Interviewer: The surface this nanobody covers is a mostly helical patch, edged by loops, on a DUF2000 domain-containing protein from Alphaproteobacteria.

The target sequence is: MPDTTADKPTILIRDDLPTGVKANIGAVLGMSLGHLRPGFIGPDIKDAEGTRFPGITTMPIPVLGVSAERMGQVFEAAGDLPIRVPFTRTALEAKDYTAYQSRVGSESRHEILGLLLCGPRKAVSRLCGHLPLLR

The starting nanobody is: QVQLVESGGGLVQAEGSLRLSCLVSGDISDYLIVGWYRQAPGKQREFVARIYFSGTKKYADSVRGRFTISKDNSKKTLYLQMGSLQPEDTAVYYCRLISDEIYWGQGTQVTVSS

Structure prediction before any mutation:
Amino acid sequence: MPDTTADKPTILIRDDLPTGVKANIGAVLGMSLGHLRPGFIGPDIKDAEGTRFPGITTMPIPVLGVSAERMGQVFEAAGDLPIRVPFTRTALEAKDYTAYQSRVGSESRHEILGLLLCGPRKAVSRLCGHLPLLR
Amino acid sequence: QVQLVESGGGLVQAEGSLRLSCLVSGDISDYLIVGWYRQAPGKQREFVARIYFSGTKKYADSVRGRFTISKDNSKKTLYLQMGSLQPEDTAVYYCRLISDEIYWGQGTQVTVSS
Repeated sequence: MPDTTADKPTILIRDDLPTGVKANIGAVLGMSLGHLRPGFIGPDIKDAEGTRFPGITTMPIPVLGVSAERMGQVFEAAGDLPIRVPFTRTALEAKDYTAYQSRVGSESRHEILGLLLCGPRKAVSRLCGHLPLLR
Repeated sequence: QVQLVESGGGLVQAEGSLRLSCLVSGDISDYLIVGWYRQAPGKQREFVARIYFSGTKKYADSVRGRFTISKDNSKKTLYLQMGSLQPEDTAVYYCRLISDEIYWGQGTQVTVSS
């Protein structure tokens, strides 16, 4: 019986981007994951003096580096995963979300800069388990 | 190096059937996706059917219900069973595989006469 709480999240980021852009893409895709899998967020806790620490992820989220060519291949091959969220150059360049919506709606080919995958551990590992951590 | 060799194409009457085969040779231990594409004269190459690593299958809307993709791991062969063929299905059909790289076969001609 499949258990979605055992799903493995992974973020892929193009290795040829500036560090600040890589960090931003990771943050943006992490927000999407938190929305799509709110159960990954743990409870609030308090330290020994009662200081509140709001919940963060209960799951490690590996962030892997990938080439431009391989990113496109993984995106295509991940088409049957329950979660496949691309971050494209259009998303990076658009002035606001309305412009982003308009440009994506008129495009059929996309340059993927970041990719959030989440699904069964075996499937995710097959797609990207050999990729190195992002540097 | 991976090589893909298609066979089974030919001339068939409308409403007929054909089964295409794609033999995968070379060192292939892990693939991500296998599938079929086609290119009619004067048109762009288009997606027909694929099998994801999970075993899930996907079809182009134009062939759904008429074509069936399958594979036989023991024979290292990908198949496309094409039924209810129409002249619009006339094209060169290509086998495609993604693993460490993208590999294409040389193509096999399917011609459907009216």

How do they meet?

Designer: The binder's three variable loops, CDR1 to CDR3, lie across two stretches of the target, Arg70 to Asp80 and Ala123 to Leu127, where charged side chains surround alanines and a leucine. Numbering is sequential along each chain, with no antibody scheme. All structures and outcomes here come from a prediction model, and real binding may differ. Each step is compared with the best design so far, called the reference.

Interviewer: We begin with S29D, S54G and D100S. The binder's Ser29 grazes target Arg126, Ser54 hydrogen-bonds to Asp80, and Asp100 brushes Arg70 and Gln73. Would these changes be expected to raise or lower binding?

Designer: They are predicted to lower it greatly. The model cannot place the variant reliably. Glycine lacks the hydroxyl that reaches Asp80, a possible cause, but the three effects cannot be separated.

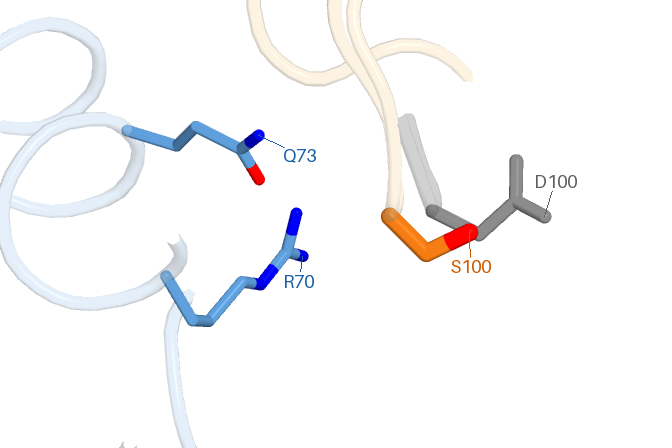
D100S, overlaid on the earlier pose near target Arg70 and Gln73, with the old side chain gray, the new one orange and target residues blue. Only one of the repeated predictions is pictured each time, with dashes for its possible hydrogen bonds; only those that persist from model to model count as bonds in the text.

Interviewer: F53T changes a CDR2 ring that rests against target Ala123 and Arg126. Is this variant modelled to bind more tightly or more loosely?

Designer: More loosely, by prediction, and no dependable pose emerges. Threonine is probably too small and polar to cover the alanine and the arginine's hydrocarbon stem.

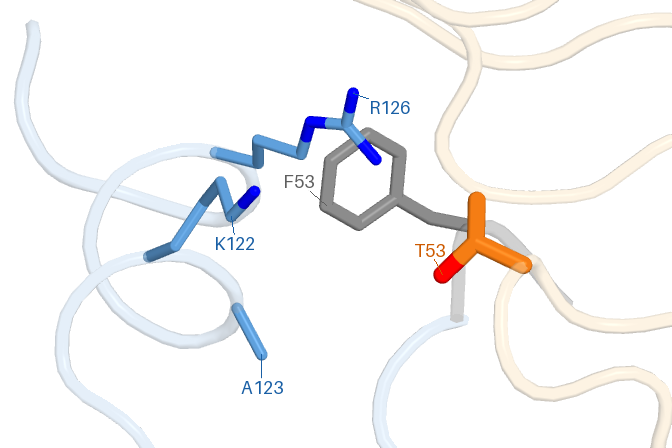
F53T beside target Lys122, Ala123 and Arg126.

Interviewer: F53L replaces that same ring, while R96T removes a CDR3 arginine salt-bridged to target Glu76. Does the pair damage predicted binding?

Designer: It does; predicted binding suffers badly, leaving no clear placement. Threonine cannot supply the positive charge, and leucine offers less surface than the ring. Either loss could matter.

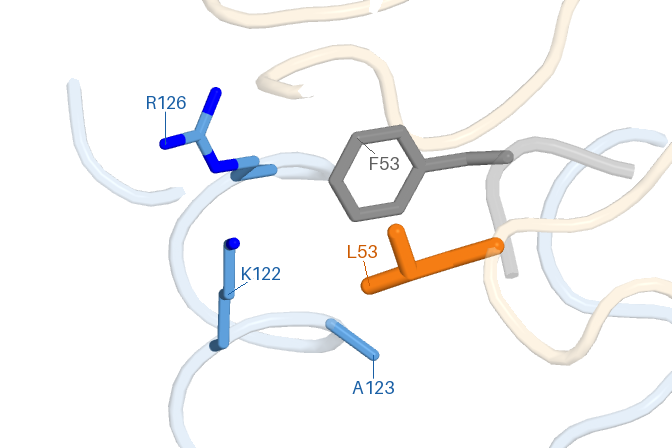
F53L beside target Lys122, Ala123 and Arg126.

Interviewer: D100R reverses the charge of the CDR3 aspartate that skims target Arg70 and Gln73. Is this predicted to be the better binder?

Designer: Yes, predicted better, and it becomes the reference. Arg100 only skims those same residues, so contacts don't explain the gain. A positive charge may suit a helix bearing the target's Glu69 and Glu76.

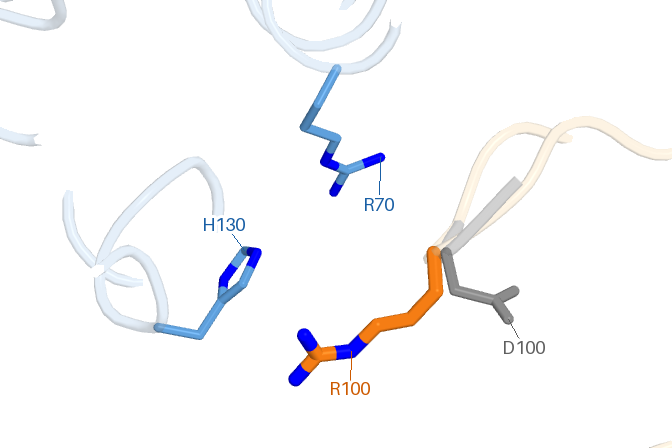
D100R with target Arg70 and His130.

Interviewer: Next come D30S, Y31L and L32R in CDR1. Asp30 lightly touches target Arg126, Tyr31 makes a backbone hydrogen bond with it, and Leu32 nestles among Ala77, Arg126 and Leu127. Are these changes beneficial?

Designer: No, they are expected to be highly detrimental, and the binder's position becomes uncertain. Arg32 would bring charge into a greasy spot beside a target arginine, though the other changes may contribute.

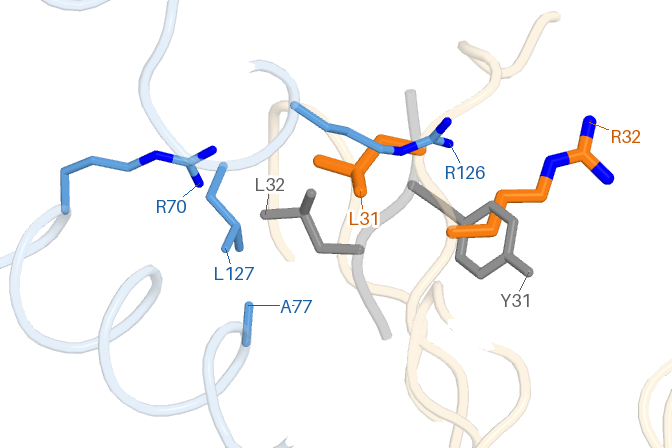
L32R and Y31L, overlaid on the earlier pose, with target Arg70, Ala77, Arg126 and Leu127.

Interviewer: Y31W enlarges the residue backbone-bonded to target Arg126, and I102E replaces a CDR3 isoleucine lying against target Gln73. Would that be expected to raise or lower binding?

Designer: Raise it considerably, the model predicts, so both join the reference. Trp31 keeps the backbone bond, and Glu102 hydrogen-bonds to Gln73. Elsewhere, binder Arg50 settles against Glu76 and Arg100 gains a backbone bond to Arg70, while Thr56 loses its bond to Asp80. A carboxylate plausibly suits glutamine's amide, but neither change can take the credit alone.

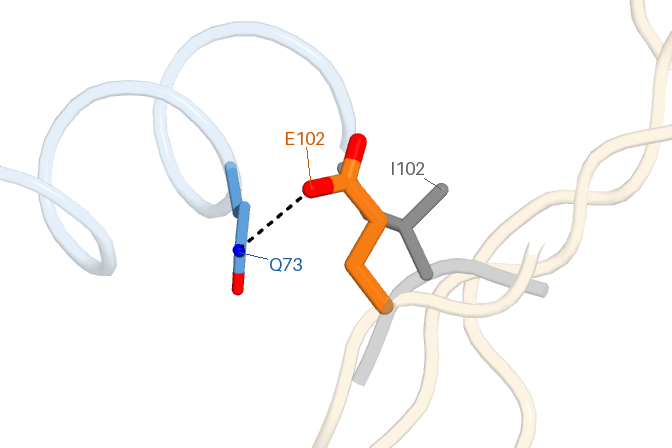
I102E beside target Gln73.

Interviewer: S99K lengthens a CDR3 serine that has a backbone hydrogen bond with target Arg70. Is predicted binding tighter or looser?

Designer: Much looser, as modelled. The backbone bond survives, but neighbouring Ile98 comes away from target Gln73. The long lysine may disturb how the loop sits.

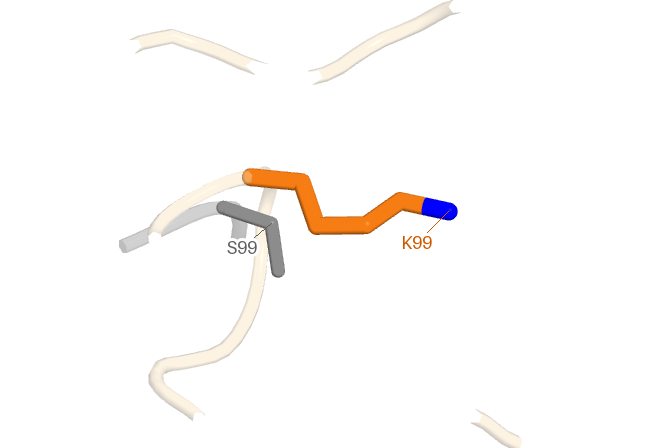
S99K, with no target residue close enough to be drawn.

Interviewer: I33V trims a CDR1 residue touching target Glu76 and Ala77, and S54Y replaces the serine bonded to Asp80. Is binding expected to suffer?

Designer: Yes, predicted binding falls sharply. Val33 reaches only Ala77. Tyr54 leans on Asp80 and Leu81 without the hydrogen bond, although binder Thr56 regains its own. Lost packing, the lost serine bond or both could be responsible.

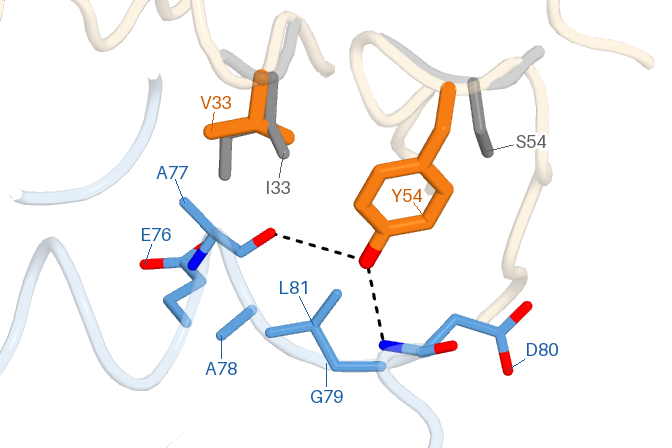
S54Y and I33V along the target stretch from Glu76 to Leu81.

Interviewer: S54T adds a methyl to that partner of target Asp80, and I98V shortens the CDR3 residue resting on Gln73. Is this computed to be the better binder?

Designer: No, predicted worse. Thr54 both bonds to and presses against Asp80, and Val98 still meets Gln73. Binder Phe53 gains Leu127 and Thr56 bonds to Asp80, but Arg100 loses its backbone bond to Arg70. Those mixed contacts don't clearly explain the decline.

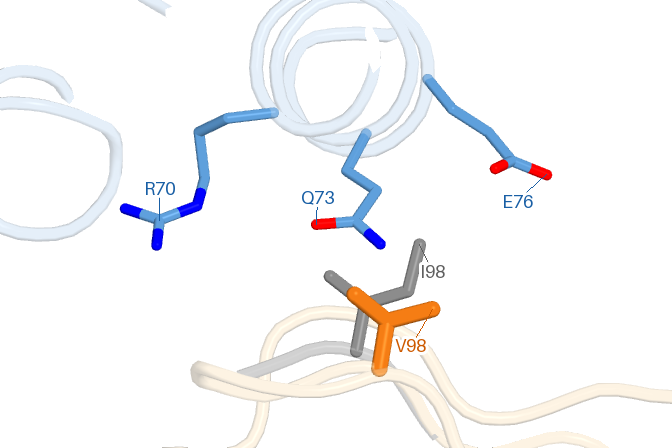
I98V with target Arg70, Gln73 and Glu76.

Interviewer: Consider L32R with F53Q. In the reference, Leu32 touches target Ala77, Arg126 and Leu127, and Phe53 lies on Arg126. Is the pair beneficial?

Designer: No, it is computed to be very detrimental, with no trustworthy pose. Both variants containing Arg32 behave this way, suggesting that this patch needs nonpolar partners, although neither isolates that change.

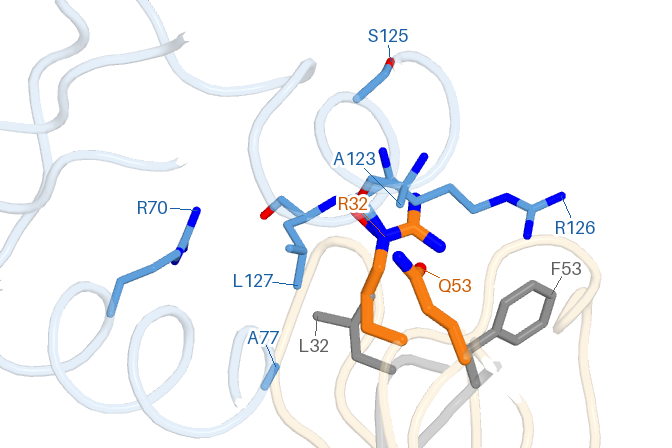
L32R and F53Q with target Ala77, Ala123, Arg126 and Leu127.

Interviewer: Now Y52L and R100L. Tyr52 in CDR2 covers target Ala77, Gly79 and Asp80, while Arg100 has its backbone bond to Arg70 and touches His130. Would predicted binding rise or fall?

Designer: Fall steeply, most likely. Leu52 makes only glancing contact, and Leu100 keeps His130 but loses the bond. Binder Phe53 and Ser54 gain packing, yet hydrogen bonds from Ser29 to Arg126 and from Tyr37 to Glu76 disappear. The smaller side chain and the lost charge are both possible causes.

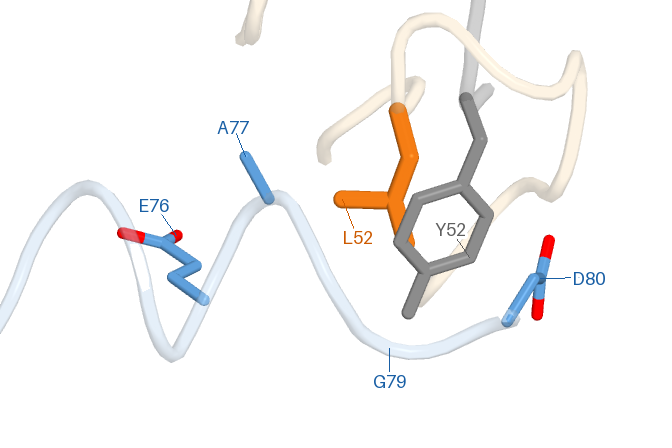
Y52L with target Glu76, Ala77, Gly79 and Asp80.

Interviewer: What about I98V alone, at the contact with target Gln73? Is modelled binding tighter or looser?

Designer: Neither; it is predicted to bind about as well, and the reference stays. Val98 merely brushes Arg70 and Gln73, so the extra methyl seems dispensable. That points to S54T as the cost in their earlier pairing.

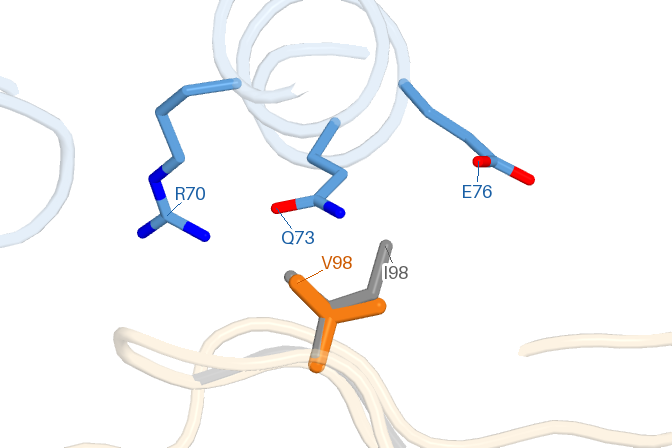
I98V near target Arg70, Gln73 and Glu76.

Interviewer: L32I moves the branch point of the leucine seated among target Ala77, Arg126 and Leu127. Is it expected to harm binding?

Designer: It is; modelled binding weakens. Ile32 touches the same residues, and binder Glu102 adds packing against Gln73, so the contacts give no explanation. Branching nearer the backbone may fit less comfortably.

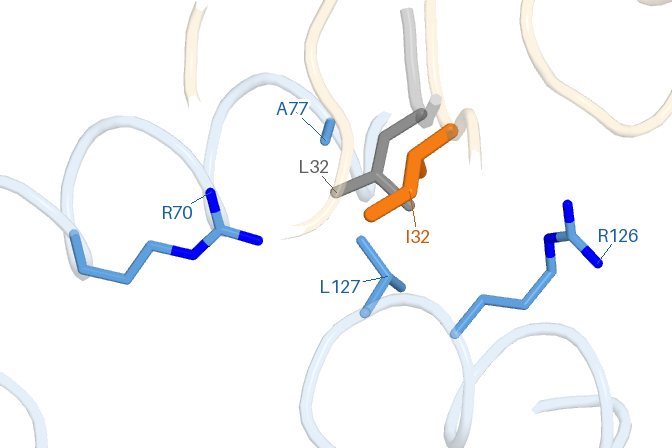
L32I among target Arg70, Ala77, Arg126 and Leu127.

Interviewer: L32F puts a ring in that same seat, together with S54T at the serine bonded to target Asp80. Is this variant predicted to be better?

Designer: No, predicted far worse. Both positions keep their partners, and Thr54, Phe53 and Thr56 add contacts. However, binder Arg50 loses its packing against Glu76, Ile98 leaves Gln73, and Ser99 loses its bond to Arg70. The bulkier ring may shift the binder enough to loosen CDR3, though it is not tested alone.

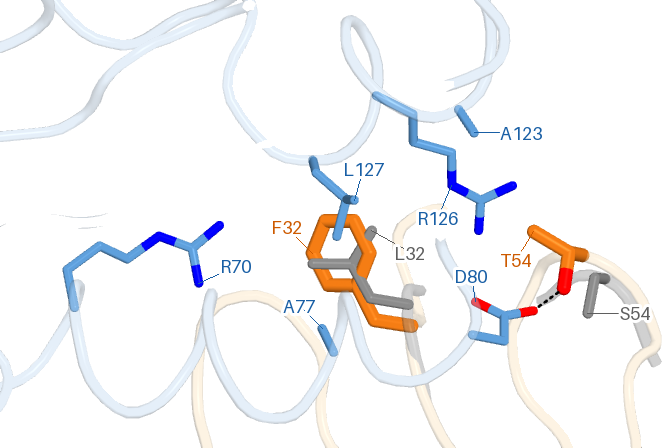
L32F and S54T with target Ala77, Asp80, Arg126 and Leu127.

Interviewer: Y52S removes the ring over target Ala77, Gly79 and Asp80, and S54N swaps the hydroxyl bonded to Asp80 for an amide. Does that help engagement?

Designer: No, it is expected to hurt a great deal. Ser52 scarcely reaches Asp80, and Asn54 touches it without bonding. Binder Phe53 gains Leu127, but Tyr37 loses its bond to Glu76. CDR2 probably gives up both useful bulk and a well-placed hydroxyl.

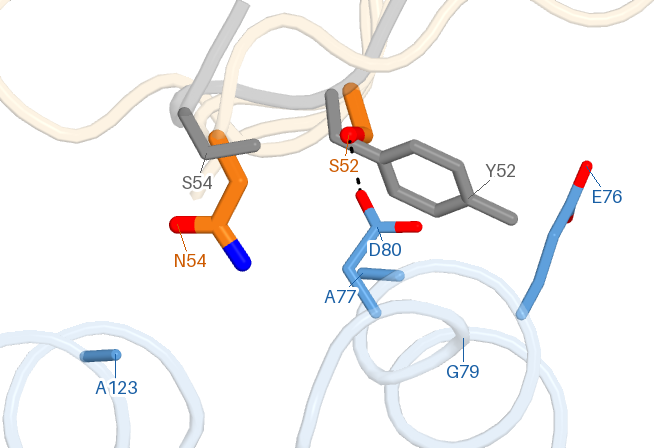
Y52S and S54N with target Glu76, Ala77, Gly79 and Asp80.

Interviewer: This step combines Y52L, S54T and I98V, changing the ring over target Ala77, Gly79 and Asp80, the serine bonded to Asp80, and the isoleucine on Gln73. Would it be expected to raise or lower binding?

Designer: Raise it, by prediction, and all three enter the reference. Leu52 sits against Ala77, Thr54 and Thr56 both bond to Asp80, Val98 meets Gln73, and Phe53 reaches Leu127. The hydrogen bonds from binder Ser29, Tyr37 and Arg100 are lost. Since S54T with I98V is predicted worse by itself, Y52L makes the difference in this setting. Perhaps leucine and threonine fit the target's loop well as a pair.

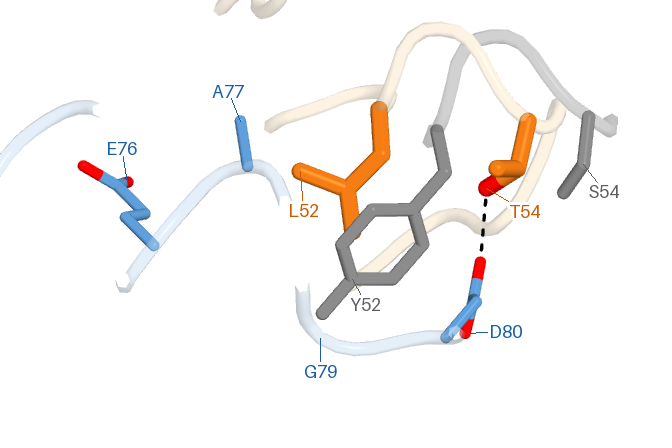
Y52L and S54T with target Glu76, Ala77, Gly79 and Asp80.

Interviewer: W31D puts an acid in place of the tryptophan backbone-bonded to target Arg126. Does it damage modelled binding?

Designer: It does, severely, in the prediction. The backbone bond remains and binder Ser29 regains its own, but Leu52 loses its packing against Ala77. The large ring may support the binder's loops in a way that a charge complementary to arginine cannot replace.

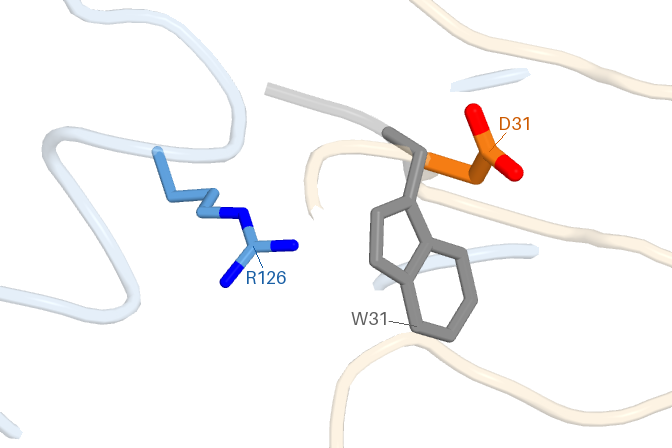
W31D beside target Arg126.

Interviewer: V98P puts proline where valine rests on target Gln73. Is that predicted to be better?

Designer: No, predicted much worse, and the model finds no convincing arrangement. Proline restricts the backbone and removes its amide hydrogen, which could distort CDR3.

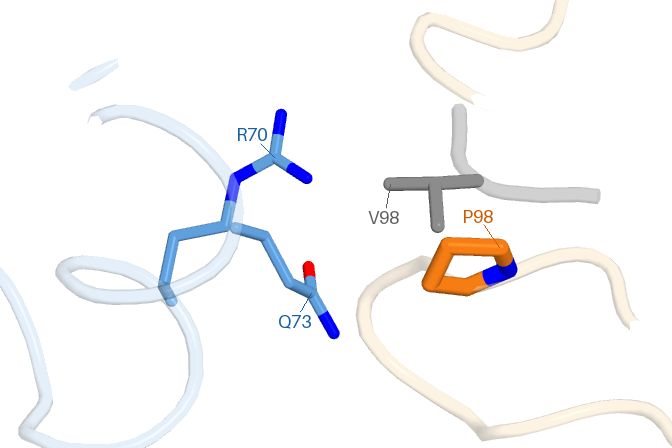
V98P near target Arg70 and Gln73.

Interviewer: Which design comes out best overall?

Designer: The one carrying Y31W, Y52L, S54T, I98V, D100R and I102E. It is predicted to bind far better than the start, with a confidently modelled interface.

Its sequence is: QVQLVESGGGLVQAEGSLRLSCLVSGDISDWLIVGWYRQAPGKQREFVARILFTGTKKYADSVRGRFTISKDNSKKTLYLQMGSLQPEDTAVYYCRLVSREEYWGQGTQVTVSS

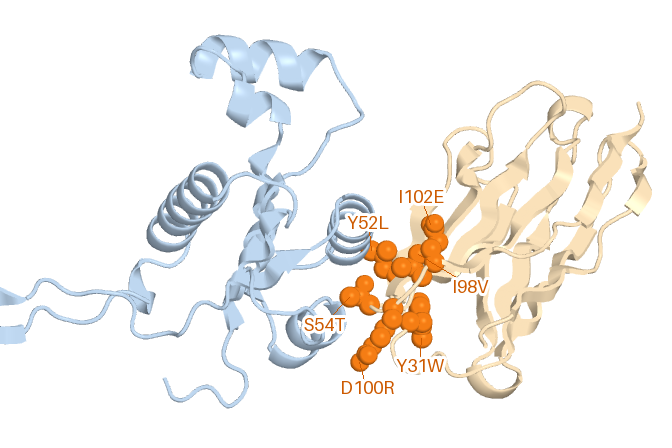
The final complex, with the target pale blue, the binder pale orange and side chains that differ from the start as orange spheres.

Interviewer: So what does this target want from a binder?

Designer: The predictions favor a nonpolar centre, with binder Leu32, Ile33, Leu52 and Phe53 covering target Ala77, Ala123, Arg126 and Leu127. Shape appears to matter, since even isoleucine falls short at position 32.

Around that centre, they favor binder Arg50 and Arg96 for salt bridges to Glu76, and small hydroxyl-bearing residues at 54 and 56 for Asp80. Positions 52 and 54 are best chosen together, as leucine and threonine come out ahead only in the variant that has both.

Elsewhere on the binder, the preference is for a large aromatic at 31, valine or isoleucine at 98 against Gln73, serine at 99 for the backbone bond to Arg70, and arginine at 100 beside His130. Glu102 is less certain, because it arrives with Trp31 and ends up near the like charge of target Glu69.

The predictions argue against charged or polar replacements in the centre, bulk at 54, aspartate at 31, proline at 98 and lysine at 99. Even where a residue bonds through its backbone, its side chain needs choosing with care.